The target is a DNA-binding helix-turn-helix protein from Bacillota. The site spans several helices and their connecting loops, and the binder is an antibody Fv.

Target sequence: MTISQAIGERILSLCKTRNITVNHLADMSGVWQSTLSEIVRGVSRNPRIKTLYQIATGFGMTLSEFLDFPEMNEVEFDDFN

Starting design: VH: EVQLVQSGAEVKKPGESLKISCKGSGYTSLNYWIGWVRQMPGKGLEWMGIIHLEFGNLRYSPSFQGQVTISADKSITTAYLQWSSLKASDTAMYYCARTAIEGGEFQLHWGQGTLVTVSS VL: DIVMTQTPLSSPVTLGQPASISCRSSQSLVDFQGVNLLYWLQQRPGQPPRLLIYEGSNRFSGVPDRFSGSGAGTDFTLKISRVEAEDVGVYYCMQGVDNPWTFGGGTKVEIK

Modelled complex:
């Protein structure tokens, strides 16, 4: 799975746990709805660190807490295909 | 109590500059948006633009791009709307509005409005 | 730009009778998760607007249950089951799909 796919799955899992929509998360994170949609659907290949920081903040987490999930250790970089 | 308090009414002449303010209070987080809405006399509502208070993400409505400046000072939880050169057509009521998600519920709260009158 | 069209422009209503306000959008207001990003506001005379309904059908906290929202996609309705004197004002729909958002032209509800 790619970085974008792993991040997208993390976001959806956290949204489910907190019973919020991705659109609510965009509002809570200061991230444009279209940007967040592209990350969640796996279309954005390399999400910016600042964007991930804002998403983590929207969940009430540090960036390191947000990135601390097992699937992050299994990501593949598409850019070398 | 959560409030948005806007600066007082203004009477100006064409060509003068103006900066009006919207101060939020009663919030413990800066994780929200402040938008500005114009209501011309006897007319409906129109969004002018929106700014994120924590991160500063800013977008204008196309018809207001280049016509006004929206800014914020997060240290005092205040958003601003500025004109460099007012026109008579800028006479309107200006509201600020806060959007956020709290407890899973969409929040939309409004300031009391600032009446701006521009006349010779 | 997403154009929001409200009908009627004016809705004079007898106290205790229902009112119904229509809002149509130039494109679908459904996000990719199926949420309708449509909002209803009330502006009483001389007051700022206030939120009534969010995301098509969810009543905002403190809004009386005589207000209800319905519809999906491009066609939405606000209903007031029994109009009270305090319900006089102008009602707006608003889309939340694309920033900056846009409003409908407003519907004036008044007691006849």
């Amino acid at each position: 799975m790619t970085i974008s796919q792993a991040i997208g799955e993390r976001i959806l899992s956290l949204c489910k746990t907190r019973n919020i929509t991705v659109n609510h998360l965009a509002d809570m994170s200061g991230v444009w709805q279209s940007t967040l949609s592209e990350i969640v659907r796996g279309v954005s290949r390399n999400p910016r660190i600042k964007t991930l920081y804002q998403i983590a903040t929207g969940f009430g987490m540090t960036l390191s807490e947000f990135l601390d999930f097992p699937e992050m250790n299994e990501v593949e970089f598409d850019d070398f295909n | 109590e959560v409030q948005l308090v806007q600066s007082g009414a203004e009477v100006k002449k064409p060509g003068e500059s103006l900066k009006i303010s919207c101060k939020g209070s009663g919030y413990t987080s800066l994780n929200y948006w402040i938008g500005w809405v114009r209501q011309m006399p006897g007319k409906g509502l129109e969004w002018m633009g929106i700014i994120h208070l924590e991160f500063g993400n800013l977008r204008y409505s196309p018809s207001f791009q280049g016509q006004v400046t929206i800014s914020a000072d997060k240290s005092i939880t205040t958003a601003y709307l500025q004109w460099s050169s007012l026109k008579a057509s800028d006479t309107a009521m200006y509201y600020c509005a806060r959007t956020a998600i709290e407890g899973g519920e969409f929040q939309l709260h409004w300031g009391q409005g600032t009446l701006v009158t521009v006349s010779s | 730009d997403i154009v929001m069209t409200q009908t009627p422009l004016s809705s004079p209503v007898t106290l205790g009778q229902p009112a119904s306000i229509s809002c149509r959008s130039s494109q679908s207001l459904v996000d990719f998760q199926g949420v309708n990003l449509l909002y209803w506001l009330q502006q009483r005379p001389g007051q700022p607007p206030r939120l009534l309904i969010y995301e098509g059908s969810n009543r905002f906290s403190g809004v009386p249950d005589r207000f209800s929202g319905s519809g999906a996609g491009t066609d939405f309705t606000l209903k007031i089951s029994r109009v009270e004197a305090e319900d006089v004002g102008v009602y707006y729909c608003m889309q939340g799909v694309d920033n900056p958002w846009t409003f409908g032209g407003g519907t004036k509800v008044e007691i006849k």

Numbering is sequential along each chain, not by an antibody scheme. Initially, the heavy chain covers the target's Asp27 to Trp32 stretch and reaches Tyr53, Gln54 and Thr57, while the light chain lies around target Val22, Asn23 and His24. All structures and binding effects here are computed and would need experiments to confirm them.

## Round 1

Q: Do heavy-chain Phe55Arg, Asn57Tyr and Arg59Leu strengthen binding over the starting design?

A: No, predicted binding weakens sharply. Originally, Phe55 rests against target Ser29, Tyr53, Gln54 and Thr57, Asn57 hydrogen-bonds to the target's Gly30 backbone, and Asn57 and Arg59 touch target Trp32. The variant cannot be placed reliably, so its contacts are unknown. The start remains the running best.

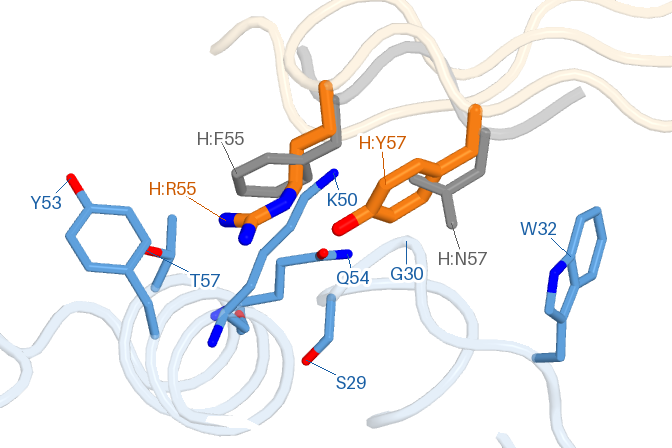
Heavy-chain Phe55Arg and Asn57Tyr overlaid on the earlier pose, with old side chains gray, new ones orange and target residues, including Trp32 and Tyr53, blue. Only one of the repeated predictions is pictured each time, with dashes for its possible hydrogen bonds; only those that persist from model to model count as bonds in the text.

## Round 2

Q: Is the heavy-chain Phe55Ala and Asn57Tyr variant worth synthesizing for tighter binding?

A: No, it is predicted to bind far worse. Again no reliable pose emerges, even with Arg59 retained. Losing the Phe55 ring or crowding position 57 could be responsible.

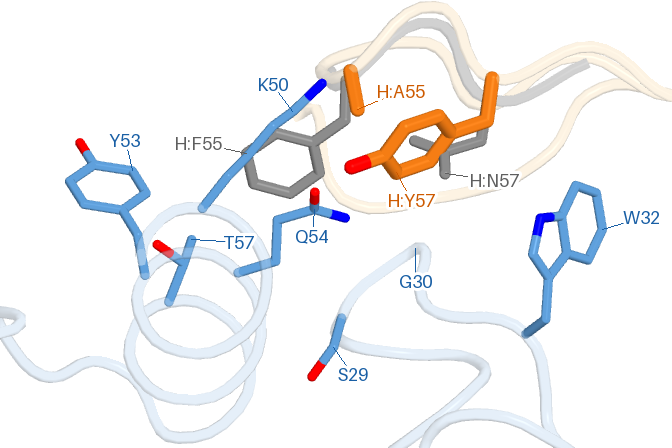
Heavy-chain Phe55Ala and Asn57Tyr overlaid on the earlier pose, near target Gly30, Trp32 and Tyr53.

## Round 3

Q: Is heavy-chain Trp33Lys with Ala100Tyr an upgrade or a downgrade?

A: Neither; it is a predicted sideways move and is not kept. Trp33 hydrogen-bonds to target Asp27 and lies against Asp27, Gly30 and Trp32. Lysine covers less but forms a salt bridge with Asp27, which may compensate. Position 100 goes from grazing Asp27 to no steady contact.

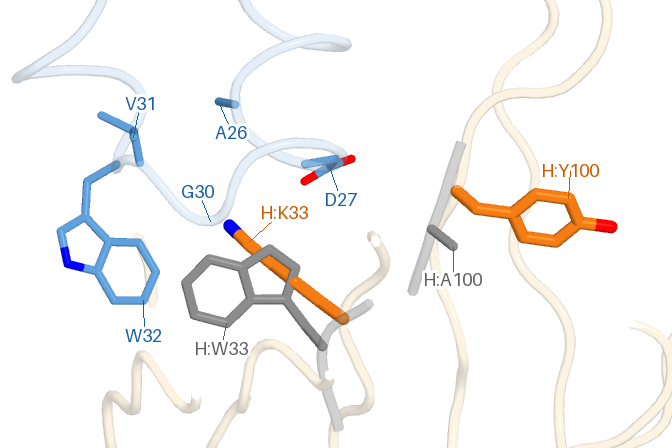
Heavy-chain Trp33Lys and Ala100Tyr with target Asp27, Gly30 and Trp32.

## Round 4

Q: Do heavy-chain Asn31Leu and Gly103Asn bring stronger binding than the running best?

A: Yes, stronger binding is predicted, and both edits carry forward. In CDR-H1, position 31 trades a hydrogen bond to the target's Met28 backbone for packing against target Thr57, whose methyl group plausibly suits leucine. Position 103 makes no steady contact either way, though neither edit is tested alone.

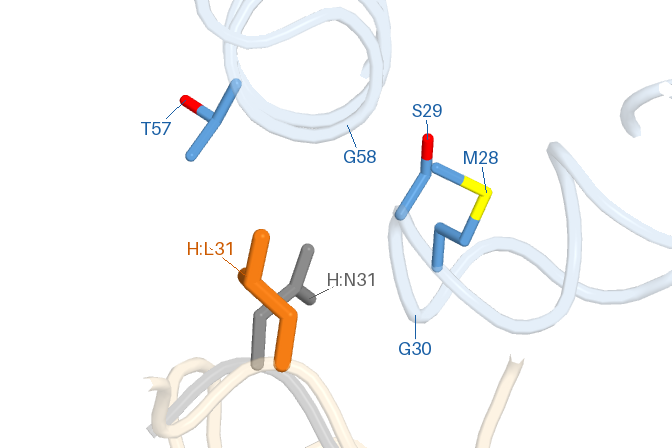
Heavy-chain Asn31Leu with target Met28 and Thr57.

## Round 5

Q: Is heavy-chain Leu31Ile with Ile101Ser worth making for tighter binding?

A: No, it is expected to bind worse and is dropped. Position 31 shifts from target Thr57 to Met28. In CDR-H3, Ile101 covers target His24, Asp27 and Met28, whereas the small, polar serine reaches only His24. Lost packing at either position may explain the decline.

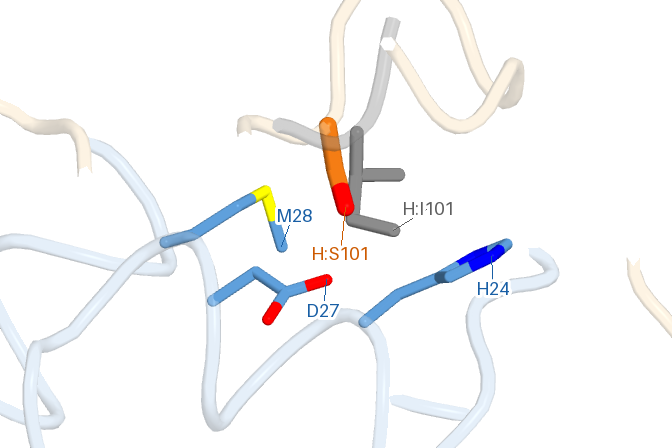
Heavy-chain Ile101Ser with target His24, Asp27 and Met28.

## Round 6

Q: For binding, is light-chain Val97Phe an upgrade or a downgrade?

A: A large predicted downgrade, so valine stays. Both side chains only brush target Gln33 from CDR-L3, so local contacts do not explain it. Several heavy-chain contacts shift, suggesting that the bulky ring may disturb how the Fv sits.

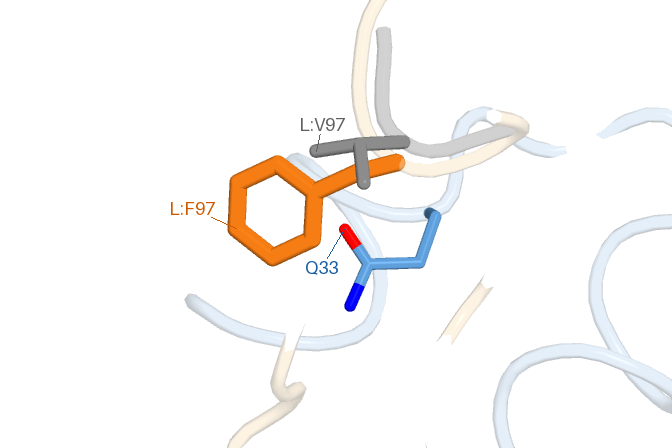
Light-chain Val97Phe with target Gln33.

## Round 7

Q: Do heavy-chain His52Val and Phe55Leu strengthen binding?

A: No, modelled binding weakens greatly, and neither is kept. In CDR-H2, His52 lies against target Gly30 and Phe55 against the Tyr53 to Thr57 patch. The variant has no trustworthy pose, but these surfaces may favor flat rings over branched side chains.

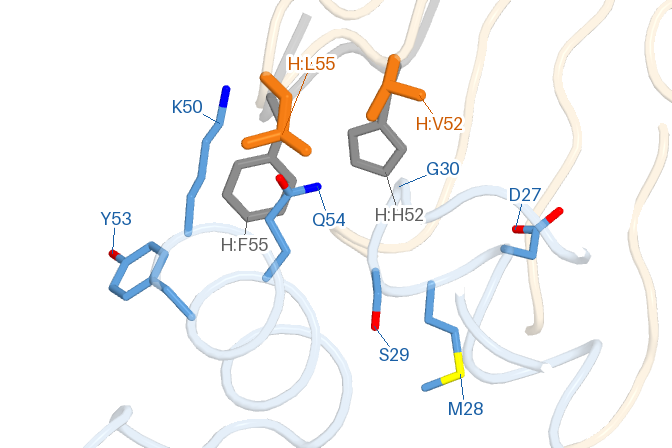
Heavy-chain His52Val and Phe55Leu overlaid on the earlier pose, near target Gly30, Tyr53 and Gln54.

## Round 8

Q: Is heavy-chain Leu31Gln with Ile50Val worth synthesizing?

A: No, predicted binding is worse, and the running best stands. Gln31 gives up target Thr57 to touch Met28 and hydrogen-bond to its backbone, while Val50 gains packing against target Trp32. Heavy-chain Trp33 and Phe55 lose contacts with target Asp27 and Tyr53, respectively, perhaps outweighing those gains.

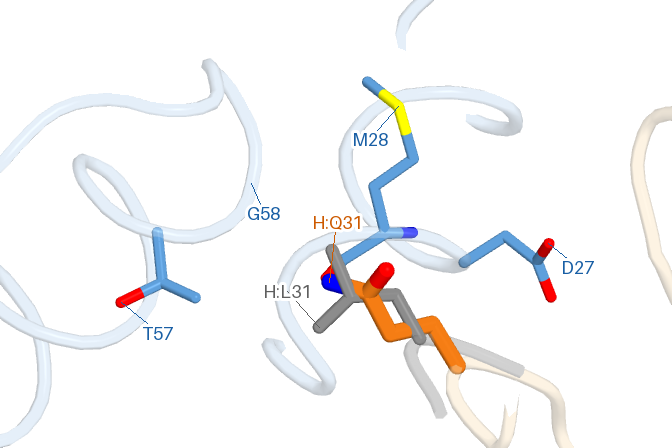
Heavy-chain Leu31Gln with target Met28 and Thr57.

## Round 9

Q: Is heavy-chain Trp33Ala with Asn57Thr an upgrade or a downgrade?

A: A predicted downgrade, so it is set aside. Threonine preserves the hydrogen bond to the target's Gly30 backbone, but alanine loses tryptophan's hold on target Asp27, Gly30 and Trp32. The missing ring seems the likelier cause.

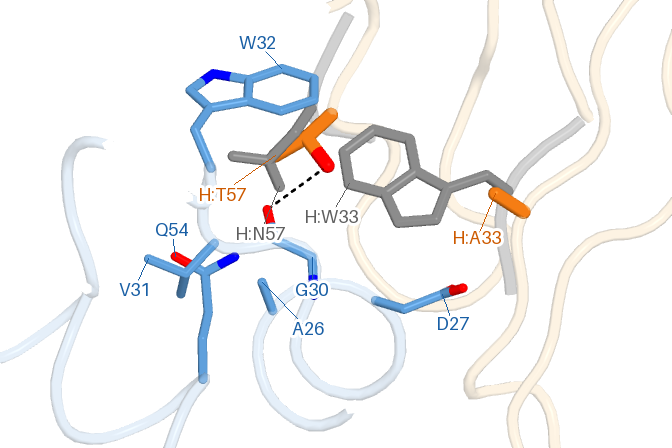
Heavy-chain Trp33Ala and Asn57Thr with target Asp27, Gly30 and Trp32.

## Round 10

Q: Do heavy-chain Ile50Trp and Asn57Asp improve on the running best?

A: No, computed binding falls steeply, and both are discarded. Position 50 loses its faint contact with target Trp32, and position 57 its hydrogen bond to the target's Gly30 backbone. Unlike asparagine, charged aspartate cannot donate to a backbone carbonyl, which may matter, as may tryptophan's bulk.

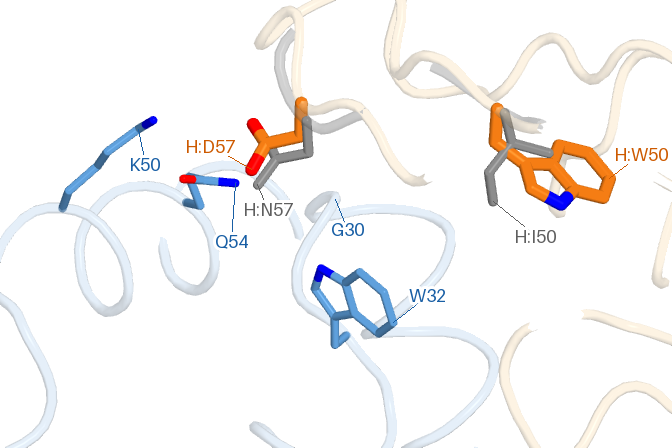
Heavy-chain Ile50Trp and Asn57Asp with target Gly30, Trp32, Lys50 and Gln54.

## Round 11

Q: Is heavy-chain Trp33Tyr worth making if the goal is tighter binding?

A: Probably not; predicted binding looks unchanged, so tryptophan stays. Tyrosine covers the same target residues, Asp27, Gly30 and Trp32, and bonds to the backbone of Gly30 instead of Asp27. Another aromatic hydrogen-bond donor apparently serves about as well.

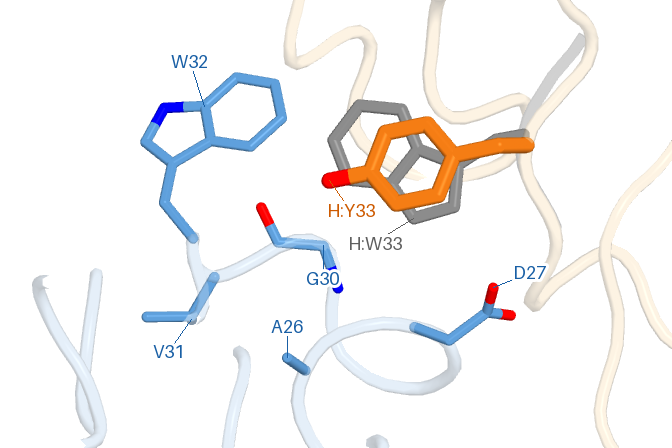
Heavy-chain Trp33Tyr with target Asp27, Gly30 and Trp32.

## Round 12

Q: Is heavy-chain Thr99Val an upgrade or a downgrade?

A: A large predicted upgrade, and the new running best. This CDR-H3 threonine hydrogen-bonds to target Asp27, which the similarly sized valine only grazes. Heavy-chain Trp33 now bonds to the Asp27 side chain instead of its backbone, and heavy-chain His52 bonds to that backbone. Removing the hydroxyl may let Asp27 take better-placed partners.

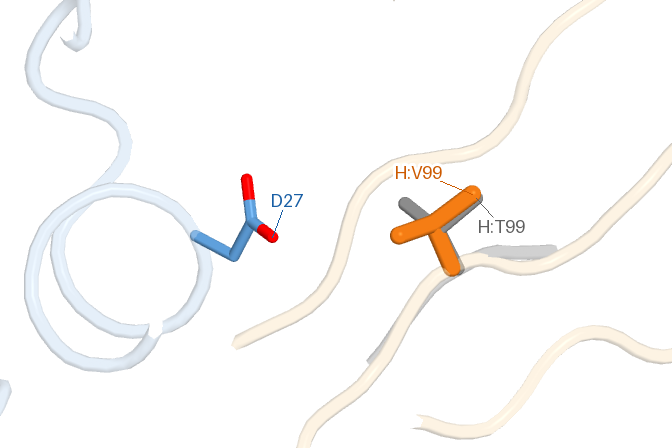
Heavy-chain Thr99Val with target Asp27.

## Round 13

Q: Does heavy-chain His52Phe with light-chain Asn99Gln and Pro100Lys strengthen binding?

A: Yes, predicted binding is stronger, and all three carry forward. Phe52 gives up histidine's hydrogen bonds to the target backbone but extends its packing from Ser29 and Gly30 to Met28. The longer Gln99 still touches target Trp32 and adds hydrogen bonds to target Asp27 and the Gln33 backbone. Neighboring light-chain Asp98 also gains bonds to target Gln33. Position 100 makes no steady contact before or after, though removing proline may relax CDR-L3. The edits' contributions cannot be separated.

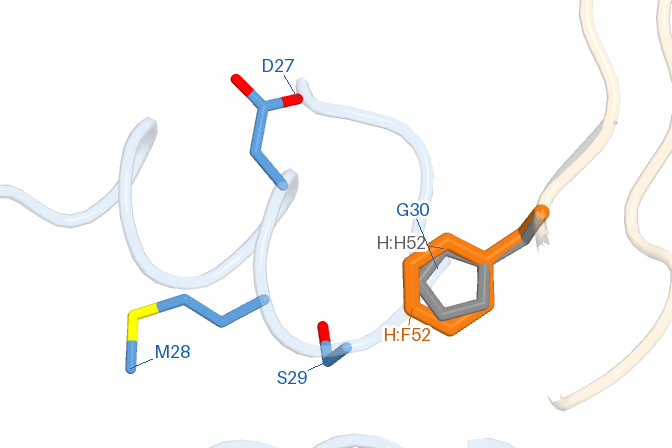
Heavy-chain His52Phe with target Met28, Ser29 and Gly30.

## Round 14

Q: Is heavy-chain Phe52Val with Leu58Trp worth synthesizing?

A: No, it is expected to bind far worse and is dropped. Valine retains target Gly30 but loses Met28 and Ser29, while either residue at 58 only skims target Trp32. Heavy-chain Asn57 also loses contact with target Trp32 and Gln54. As in round 7, removing the ring at 52 is a plausible but unisolated cause.

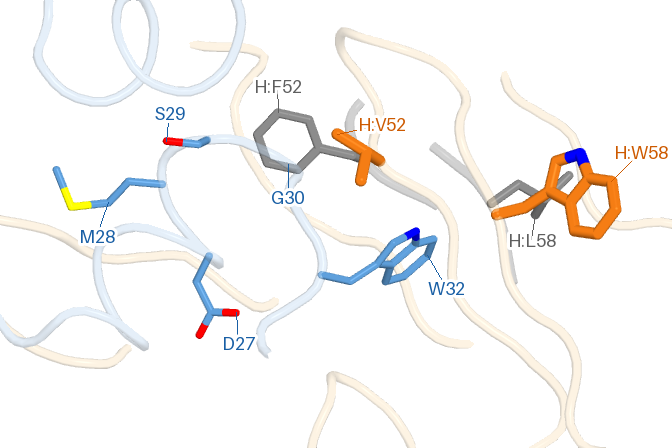
Heavy-chain Phe52Val and Leu58Trp with target Met28, Ser29, Gly30 and Trp32.

## Round 15

Q: Are heavy-chain Leu31Val and Trp33Ser with light-chain Val35Gln an upgrade or a downgrade?

A: A predicted downgrade, leaving the running best unchanged. Val31 scarcely reaches target Thr57, and Ser33 loses all of tryptophan's contacts. Gln35 turns a glancing contact with target Thr21 into packing and a hydrogen bond, apparently too little to compensate.

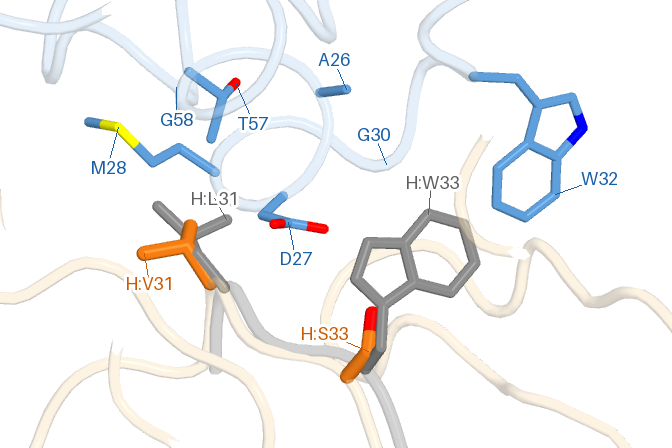
Heavy-chain Leu31Val and Trp33Ser with target Asp27, Trp32 and Thr57.

## What the predictions favor

The overall best comes from round 13 and is predicted to bind far better than the start, with a confidently modelled interface. It carries heavy-chain Asn31Leu, His52Phe, Thr99Val and Gly103Asn, plus light-chain Asn99Gln and Pro100Lys.

Final design: VH: EVQLVQSGAEVKKPGESLKISCKGSGYTSLLYWIGWVRQMPGKGLEWMGIIFLEFGNLRYSPSFQGQVTISADKSITTAYLQWSSLKASDTAMYYCARVAIENGEFQLHWGQGTLVTVSS VL: DIVMTQTPLSSPVTLGQPASISCRSSQSLVDFQGVNLLYWLQQRPGQPPRLLIYEGSNRFSGVPDRFSGSGAGTDFTLKISRVEAEDVGVYYCMQGVDQKWTFGGGTKVEIK

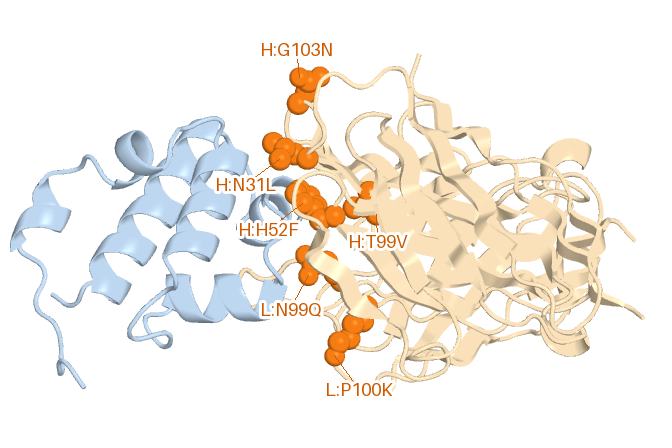
The final complex, with the target pale blue, the binder pale orange and side chains that differ from the start as orange spheres.

The predictions favor heavy-chain rings over the target's Asp27 to Trp32 stretch and the helix bearing Tyr53: tryptophan or tyrosine at 33, and phenylalanine at 52 and 55. Lysine at 33 holds level in one paired variant, possibly through its salt bridge. Around these, the favored heavy chain has leucine at 31 reaching target Thr57, a hydrogen-bond donor at 57 for the target's Gly30 backbone, valine rather than threonine at 99, and nonpolar isoleucine at 101.

In the best model, light-chain Asp98 and Gln99 supply polar contacts around target Asp27, Gln33 and Ser34. Light-chain Phe32 covers target Val22, Ser37, Val40 and Arg41, while light-chain Asp31, Gln33 and Glu55 bond along target Val22 to His24, although no edit tests these four positions.

The predictions argue against phenylalanine at light-chain 97. Less certainly, because the edits come in combinations, they disfavor small side chains at heavy-chain 33, 52 and 101, loss of the ring at 55, and tyrosine or aspartate at 57.